# Replacements in an antibody Fv against FliT

The target is the flagellar protein FliT from Clostridium.

Target sequence: MDLKTYLEEFRDITLDTIDAFKKEEYELGDKLLDKRRKTIGRIEEIEYTIEEFRALDGEFQLRDLNKELEYTIEKERQKIRKELDEINLRRNTNNGYNTQNKSVIFSRKI

Starting Fv, with each chain numbered sequentially: VH: EVTLKESGPALVKPTQTLTLTCTFSGFSLTEARNQVGWIRQPPGKALEWLANIRSSDSKAYNPSLKNRLTISKDTSKNQVVLTMTNMDPVDTATYYCARYLYQTFDVWGQGTMVTVSS VL: DIQMTQSPSSLSASVGDRVTITCLASEDISDFVAWYQQKPGKAPKLLIYAANILQSGVPSRFSGSGSGTDYTLTISSLQPEDFATYYCQQGFDFPLTFGGGTKVEIK

A model of the two together, with the target as the first chain:
């Protein structure tokens, strides 16, 4: 497969990931982030020039989409932090419950 | 509501070119992540993917049929067209178009039966 | 190309039975498997996508599981309307590929 094909896949996955997180479909969003990461790995195995990449990045608006994904993830993190703070308040009242749940959306590696 | 409908000839002679049209509503190929695909099914047999087209006009084809398939779109008419050359009796099948989203075909047309016979 | 090996090719079951259908991918597809139901003379209908996410309007007796290369569709209590052919499909990479199908028949 060529660079254009993988960058189109990357764009489509990124758009689907944004949509999933906006709809609070976090399990789907985490799976899409994993496929997005694997697609980056495949792109890194292809030989291409920086000129080829810049042309396709501009055509597909990849930089803008990456920024929108980052914004969407941070917005959802803030929602979940508030929910965890509310749970911790109830837990401090009730004593003894441990909440260490992390989804892939909160990992810096995804 | 998302719908798709296939149209085209029910009977094609061997060596002729098949042209099928998918007309859809409830979504648009102006939206970057939408794709439309074609899938066929010979009577009593499994589903076989043929081709997808993106809003960007990028295309993917089943490699075993790549030399015979052409997919195109008319975004203003909400139509996708599949052309398959050199038809043979083994190509007798029901042909479906479907929307591809979230890496799956989430809505399918009802299908159109195409018989290839002399 | 990613091959999907679906088993069994057919099975006979009674209403109320638990039914399990398996798909084996030739390589890791990262949960990007969909399951379709097809009744005679009808188009396929999406049941499950992303391995385990139920499509809207699909009864909760349908479930999906698995990871990596091994995926399973389960019908927890078979109903009369569930006698159909079931297909898996990988959406991880082009070319898109389907399993060979599993026909579920009344016993």
């Amino acid at each position: 497969m060529d660079l254009k094909t993988y960058l189109e896949e990357f764009r489509d996955i990124t758009l689907d990931t944004i949509d999933a997180f906006k709809k609070e479909e976090y399990e789907l969003g985490d799976k899409l982030l994993d496929k997005r990461r694997k697609t980056i790995g495949r792109i890194e195995e292809i030989e291409y020039t920086i000129e080829e990449f810049r042309a396709l990045d501009g055509e597909f608006q990849l930089r803008d989409l990456n920024k929108e994904l980052e914004y969407t993830i941070e917005k959802e993190r803030q929602k979940i932090r508030k929910e965890l703070d509310e749970i911790n308040l109830r837990r401090n009242t009730n004593n003894g419950y441990n909440t260490q749940n992390k989804s892939v959306i909160f990992s810096r590696k995804i | 509501e998302v719908t798709l409908k296939e149209s085209g000839p029910a009977l094609v002679k061997p060596t002729q070119t098949l042209t099928l049209t998918c007309t859809f509503s409830g979504f648009s190929l102006t939206e970057a992540r939408n794709q439309v695909g074609w899938i066929r099914q010979p009577p009593g047999k499994a589903l076989e993917w043929l081709a997808n087209i993106r809003s960007s006009d990028s295309k993917a084809y089943n490699p075993s049929l790549k030399n015979r398939l052409t997919i195109s779109k008319d975004t203003s008419k909400n139509q996708v067209v599949l052309t398959m050359t050199n038809m043979d009796p083994v190509d007798t099948a029901t042909y479906y178009c479907a929307r591809y989203l979230y890496q799956t075909f989430d809505v399918w047309g009802q299908g159109t039966m195409v018989t290839v016979s002399s | 190309d990613i091959q999907m090996t679906q088993s069994p090719s057919s099975l006979s079951a009674s209403v109320g039975d638990r039914v399990t259908i398996t798909c084996l991918a030739s390589e890791d597809i990262s949960d990007f498997v969909a399951w379709y139901q097809q009744k005679p003379g009808k188009a396929p209908k999406l049941l499950i996508y992303a391995a385990n996410i139920l499509q809207s309007g699909v009864p909760s007796r349908f479930s999906g599981s698995g990871s990596g290369t091994d995926y399973t569709l389960t019908i927890s209590s078979l109903q009369p309307e569930d006698f159909a052919t079931y297909y898996c499909q990988q959406g991880f990479d082009f070319p898109l590929t389907f399993g060979g199908g599993t026909k579920v028949e009344i016993k």

All structures and binding changes here are computed predictions, not measurements.

## Light F92D

Here's the takeaway for light F92D: predicted binding improves. In CDR-L3, F92 rests against target K35, K38 and R42, all positively charged. Aspartate forms salt bridges with each, which probably outweighs the loss of nearby contacts, including the bridge from light D28 to target K38. This mutant becomes the reference, the design on which further replacements are made and judged.

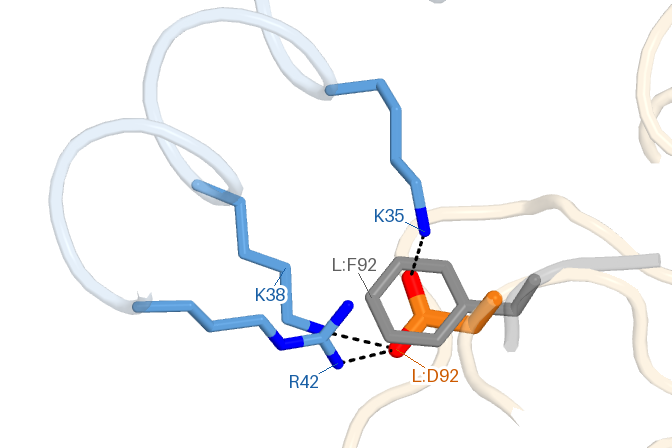
Light F92D beside target K35, K38 and R42, with the old side chain gray, the new one orange and target residues blue. In every panel, a dashed line is a polar contact in that particular model; the description keeps to bonds found in a majority of the models.

## Heavy R54F and light N52D

Adding heavy R54F and light N52D is predicted to make binding tighter. In CDR-H2, position 54 gives up salt bridges to target E9 and D12 and lays a ring against T5, E8 and E9. Even glutamates offer a ring some carbon surface.

In CDR-L2, D52 trades hydrogen bonds to target E27 and K31 for a salt bridge to K31, at the price of sitting near the negative E27. This mutant alone cannot divide the credit, and both replacements enter the reference.

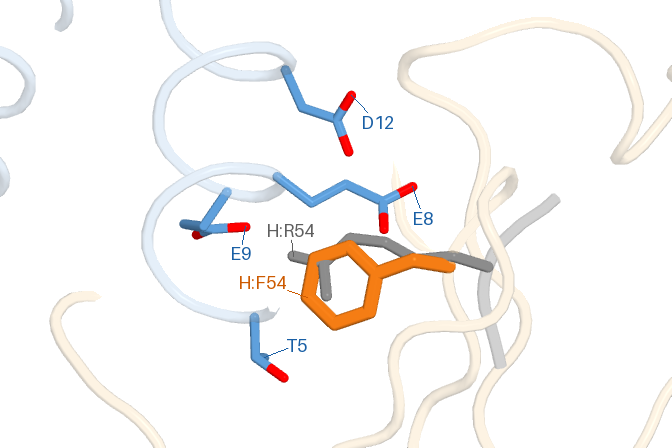
Heavy R54F with target T5, E8, E9 and D12.

## Heavy Q35Y and light D28E

Here's my read on heavy Q35Y with light D28E: a predicted loss in affinity. In CDR-H1, Q35 hydrogen-bonds to target E9, whereas tyrosine bonds to R11 and D12. Light E28, in CDR-L1, keeps the backbone hydrogen bond to target K38. Meanwhile, heavy F54 and Y102 lose contacts, suggesting that the bulky newcomer unsettles other loops. Neither replacement is kept.

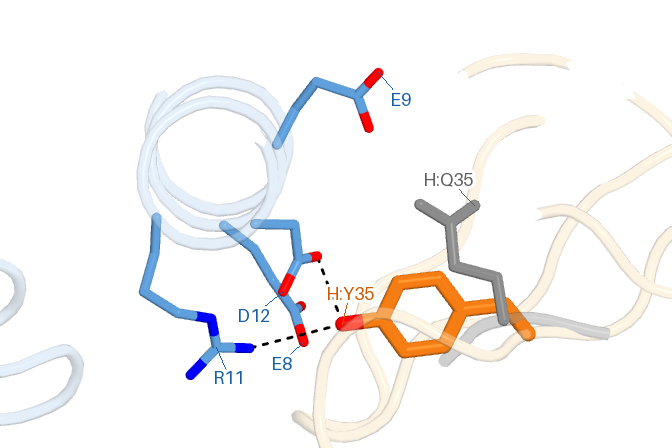
Heavy Q35Y with target E8, E9, R11 and D12.

## Light F94Y

The computed verdict on light F94Y is essentially unchanged binding. This CDR-L3 ring still touches target M1 and now also reaches E9, forming a hydrogen bond. That bond may only repay the cost of taking polar groups out of water. The reference keeps F94.

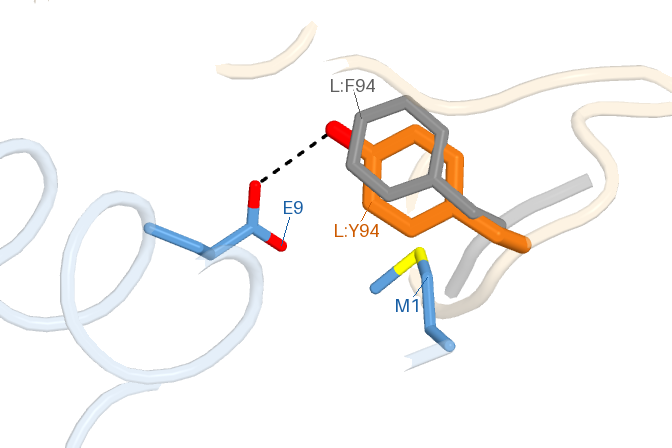
Light F94Y with target M1 and E9.

## Heavy S56F and Y102K

The takeaway for heavy S56F with Y102K is that predicted binding holds steady. In CDR-H2, F56 loses serine's side-chain hydrogen bond to target E8 but spreads across E8, R11, E59 and F60.

In CDR-H3, Y102 lies against target D16, L28 and L32 and hydrogen-bonds to D19. Lysine exchanges all this for a salt bridge to target E25, near the positive K23. Gains and losses may cancel, and the reference stands.

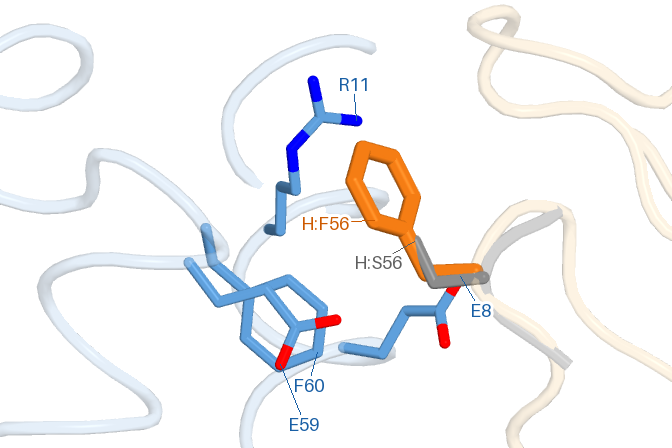
Heavy S56F with target E8, R11, E59 and F60.

## Heavy S56A and Y102R, light F32W and D93L

Adding heavy S56A and Y102R with light F32W and D93L is expected to tighten binding. Heavy R102 forms salt bridges with target D19 and E25 and stays against L28, although K23 is close. Arginine's broad charged tip seems to span this acidic patch better than lysine does. Heavy A56 lacks serine's hydroxyl but keeps the backbone bonds to target K4 and E8.

In CDR-L1, W32 covers target K31, L32 and K35, as phenylalanine does. In CDR-L3, L93 still leans on target R42, but without aspartate's salt bridge to it or hydrogen bond to Y6. No replacement is isolated here, and all four pass into the reference.

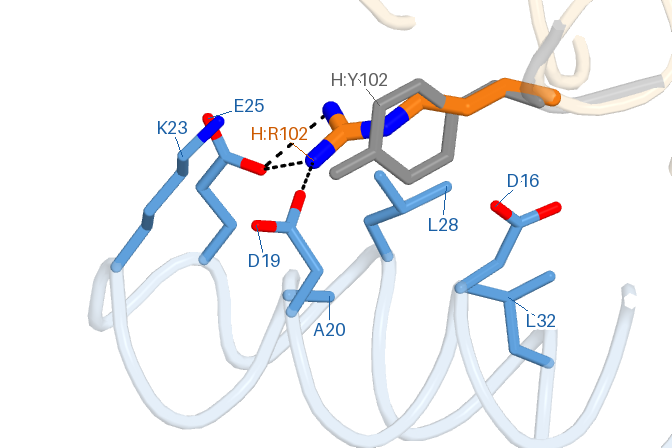
Heavy Y102R with target D16, D19, A20, K23, E25, L28 and L32.

## Heavy A32D and A56D, light D31W and D52W

My read on heavy A32D and A56D with light D31W and D52W is a large loss in predicted affinity. The mutant cannot be placed reliably on the target, so only the old contacts offer clues.

Heavy A32 touches target R11, and heavy A56 nestles against target E8 and F60, where an aspartate could be repelled by the glutamate. The tryptophans remove the light chain's salt bridges to target K31 and may crowd it. All four are discarded.

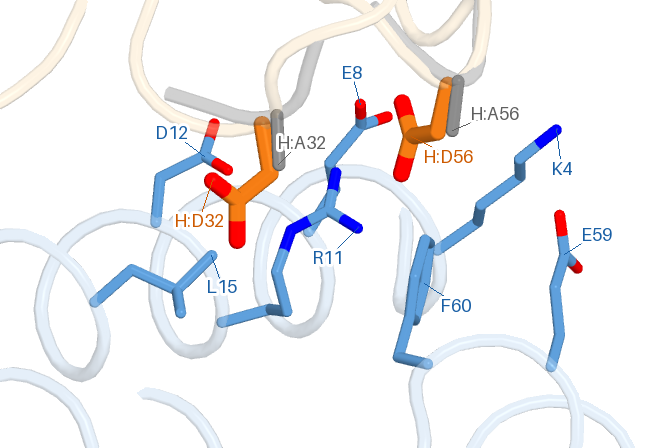
Heavy A56D and A32D, laid onto the reference's pose, with target K4, E8, R11, D12, L15, E59 and F60.

## Light A51S

The verdict on light A51S is no real change in predicted binding. Alanine and serine both merely graze target K31 from CDR-L2, so the hydroxyl appears to have little to do. The reference keeps A51.

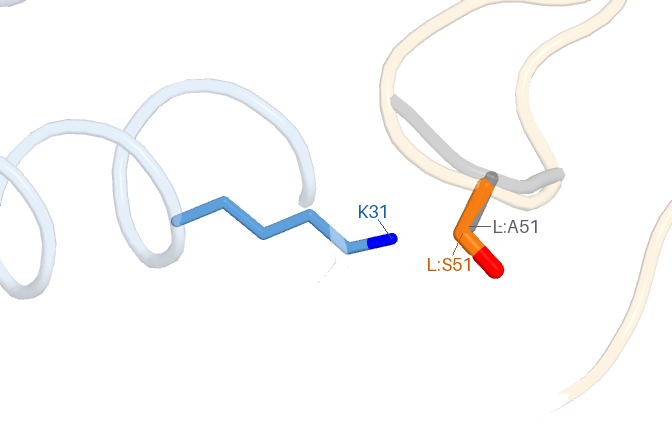
Light A51S with target K31.

## Light I53L

Here's the takeaway for light I53L: modelled binding stays level. This CDR-L2 side chain sits against target L28, and leucine keeps that contact while also reaching E27. Either hydrophobic shape seems adequate, and I53 stays.

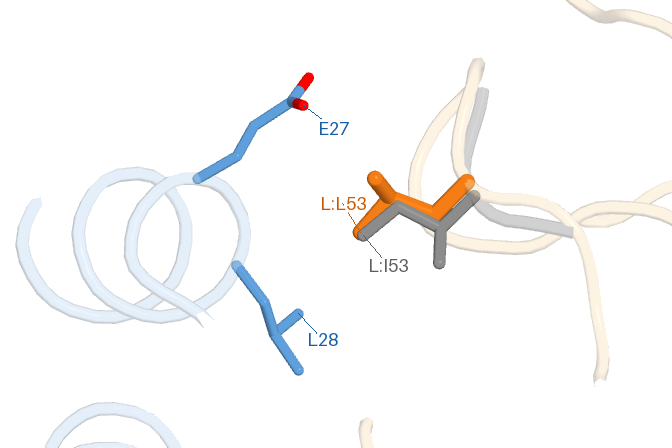
Light I53L with target E27 and L28.

## Heavy R102K, light S30D, D31G and L93F

Adding heavy R102K with light S30D, D31G and L93F is predicted to make little difference. Heavy K102 keeps the salt bridge to target E25 but lets go of D19 and L28. In CDR-L1, D30 turns a hydrogen bond to target K38 into a salt bridge, while G31 loses its hold on target K31. Light F93 retains target R42 and adds contact with Y6. The new contacts plausibly offset the lost ones, and nothing is carried forward.

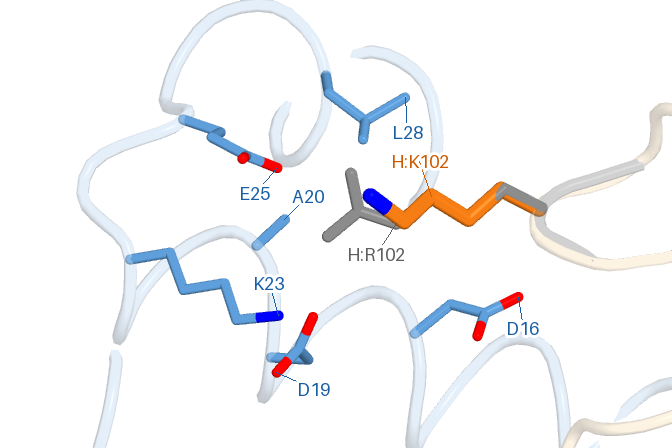
Heavy R102K with target D16, D19, A20, K23, E25 and L28.

## Light D52N

Here's my read on light D52N: no real difference in predicted affinity. Restoring asparagine swaps the salt bridge to target K31 for hydrogen bonds to E27 and K31, and removes a like-charge pairing. This suggests that heavy R54F supplies most of the earlier joint gain, though the surrounding design now differs. The reference keeps light D52.

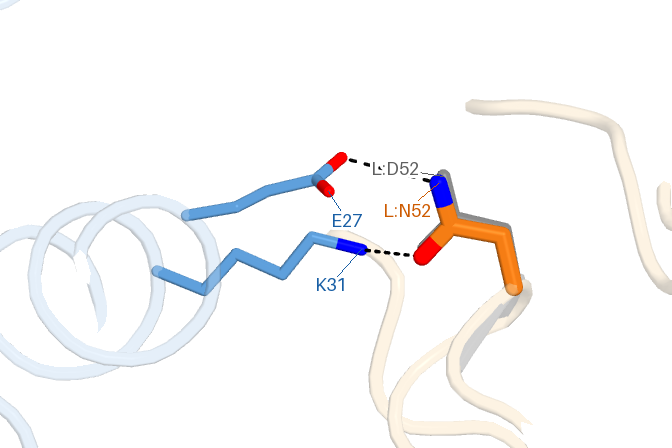
Light D52N with target E27 and K31.

## Heavy A32H, F54Y, K59R and R102H

The computed verdict on heavy A32H, F54Y, K59R and R102H is reduced binding. H32 adds a hydrogen bond to target R11 and contact with L15, and heavy Y54 adds a hydrogen bond to target E9. Heavy position 59 only brushes target T5 with either side chain.

Heavy H102 stays on target L28 and bonds to D16, but loses the salt bridges to D19 and E25. Histidine is mostly uncharged at neutral pH, which may contribute to the decline. The reference is unchanged.

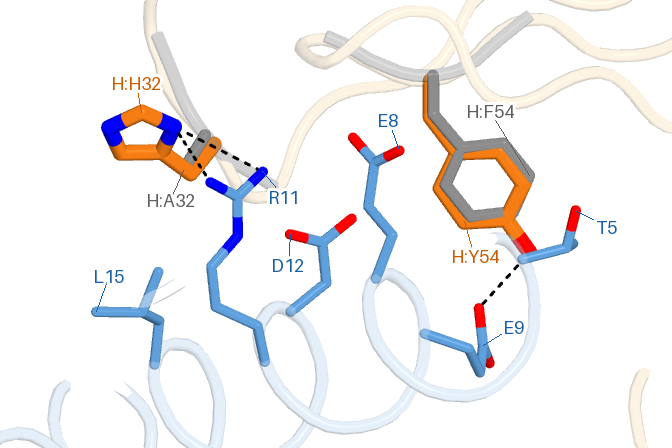
Heavy F54Y and A32H with target T5, E8, E9, R11, D12 and L15.

## Heavy R33V

The takeaway for heavy R33V is that predicted binding holds steady. In CDR-H1, valine gives up salt bridges to target D16 and D19, but keeps the backbone bond to D12 and fits against D12, L15 and D16. Close nonpolar contact can apparently stand in for charge pairing here. R33 stays in the reference.

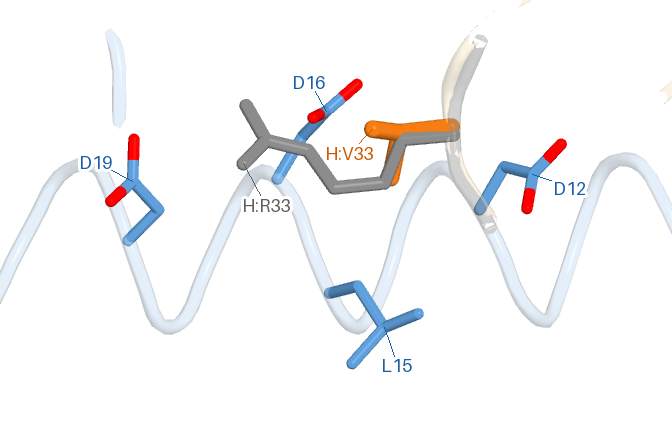
Heavy R33V with target D12, L15, D16 and D19.

## Heavy R33L, F54R, A56G and S58A

Adding heavy R33L, F54R, A56G and S58A is expected to weaken binding. L33 still touches target L15, D16 and D19, but loses the salt bridges and, unlike valine, the backbone bond to D12.

In CDR-H2, R54 leaves target T5, E8 and E9 for a salt bridge to D12. Heavy G56 makes no lasting contact, and heavy A58 and the neighboring S55 lose their hydrogen bonds to target E8. This loop's loosened grip is a likely cause, and the mutant is set aside.

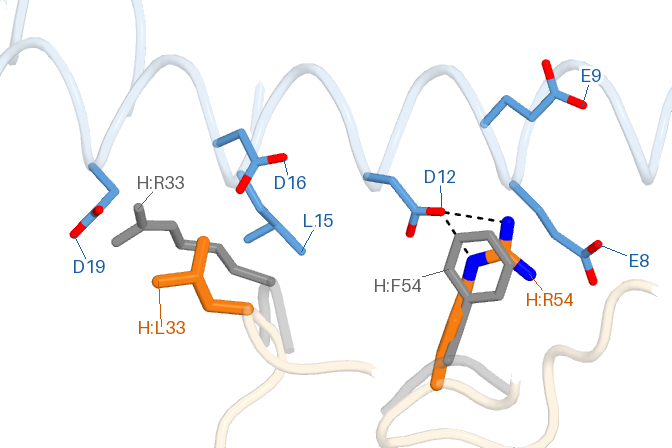
Heavy R33L and F54R, with the reference laid onto the new pose, beside target E8, E9, D12, L15, D16 and D19.

## Heavy F54I and light A50K

My read on heavy F54I with light A50K is a steep drop in predicted affinity. No dependable bound structure emerges, so the new contacts are unknown. Isoleucine removes the flat ring lying on target T5, E8 and E9. Light A50, in CDR-L2, makes a backbone hydrogen bond to target K31, so a lysine there could bring both crowding and repulsion. Either replacement could be responsible, and neither is kept.

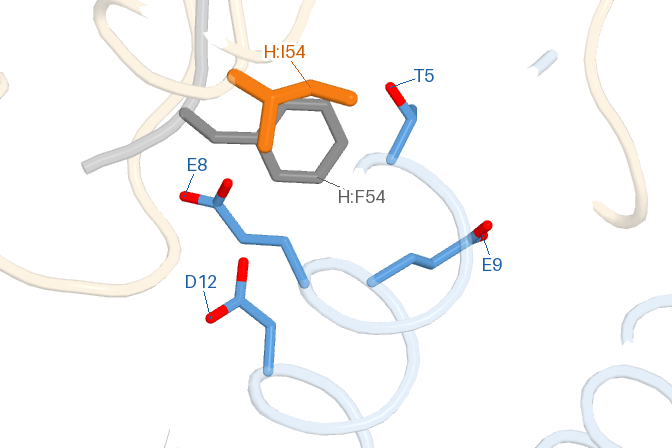
Heavy F54I with target T5, E8, E9 and D12.

## Heavy S58T and R102Y, light D92E and L93H

The verdict on heavy S58T and R102Y with light D92E and L93H is reduced binding in the prediction. Heavy T58 keeps a side-chain hydrogen bond to target E8 but loses the backbone one. Heavy Y102 regains its original contacts at the expense of the salt bridges to target D19 and E25.

The longer light E92 pairs with target K35 and R42 and leaves K38, while light H93 scarcely reaches target R42. The losses may add up across the interface, and the reference stands.

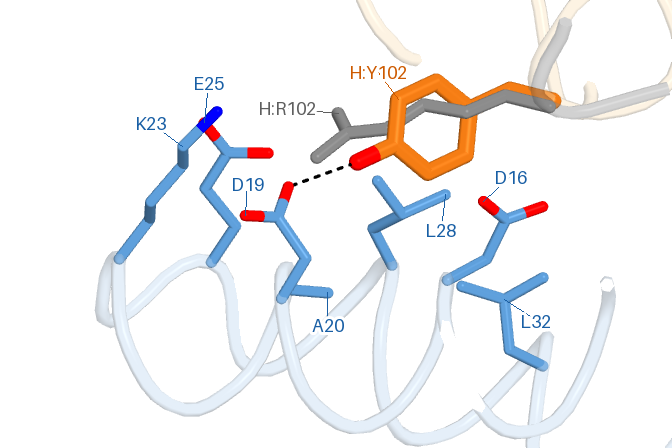
Heavy R102Y with target D16, D19, A20, K23, E25, L28 and L32.

## The resulting design

The best design overall carries heavy R54F, S56A and Y102R with light F32W, N52D, F92D and D93L. It is predicted to bind far better than the starting Fv, and its interface is modelled with confidence.

Final sequence: VH: EVTLKESGPALVKPTQTLTLTCTFSGFSLTEARNQVGWIRQPPGKALEWLANIFSADSKAYNPSLKNRLTISKDTSKNQVVLTMTNMDPVDTATYYCARYLRQTFDVWGQGTMVTVSS VL: DIQMTQSPSSLSASVGDRVTITCLASEDISDWVAWYQQKPGKAPKLLIYAADILQSGVPSRFSGSGSGTDYTLTISSLQPEDFATYYCQQGDLFPLTFGGGTKVEIK

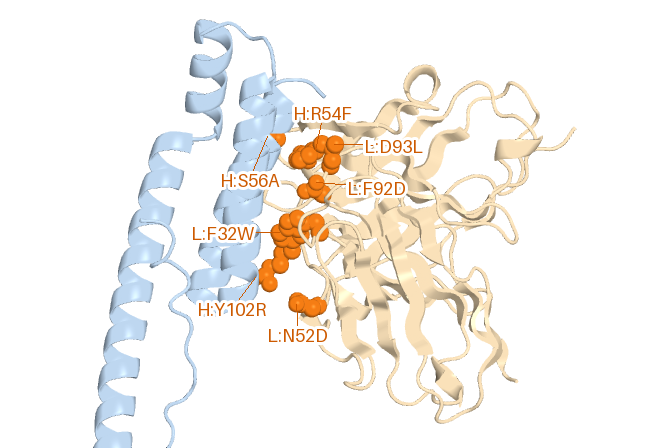
The final complex, with the target pale blue, the binder pale orange and side chains that differ from the start as orange spheres.

## What FliT wants from a binder

On the light chain, the predictions favor aspartate at 92, facing target K38 and R42. This is the only gain traced to a lone replacement. The favored design also has an aromatic ring at light 32 over target K31, L32 and K35, and an aspartate at light 31 paired with target K31. Light 52 accepts aspartate or asparagine, and light 53 isoleucine or leucine.

On the heavy chain, the predictions favor phenylalanine at 54, within a CDR-H2 loop that keeps its hydrogen bonds to target E8. They also lean toward arginine at heavy 102, reaching target D19, E25 and L28. Both preferences are inferred from combined mutants. Heavy 33 does about as well with valine as with arginine.

The predictions disfavor combinations that loosen CDR-H2, put an acid beside target E8, or bring tryptophan or lysine to light 31, 50 or 52 around target K31. An extra hydrogen bond or salt bridge does not by itself promise better predicted binding, so weigh each against the contacts it displaces.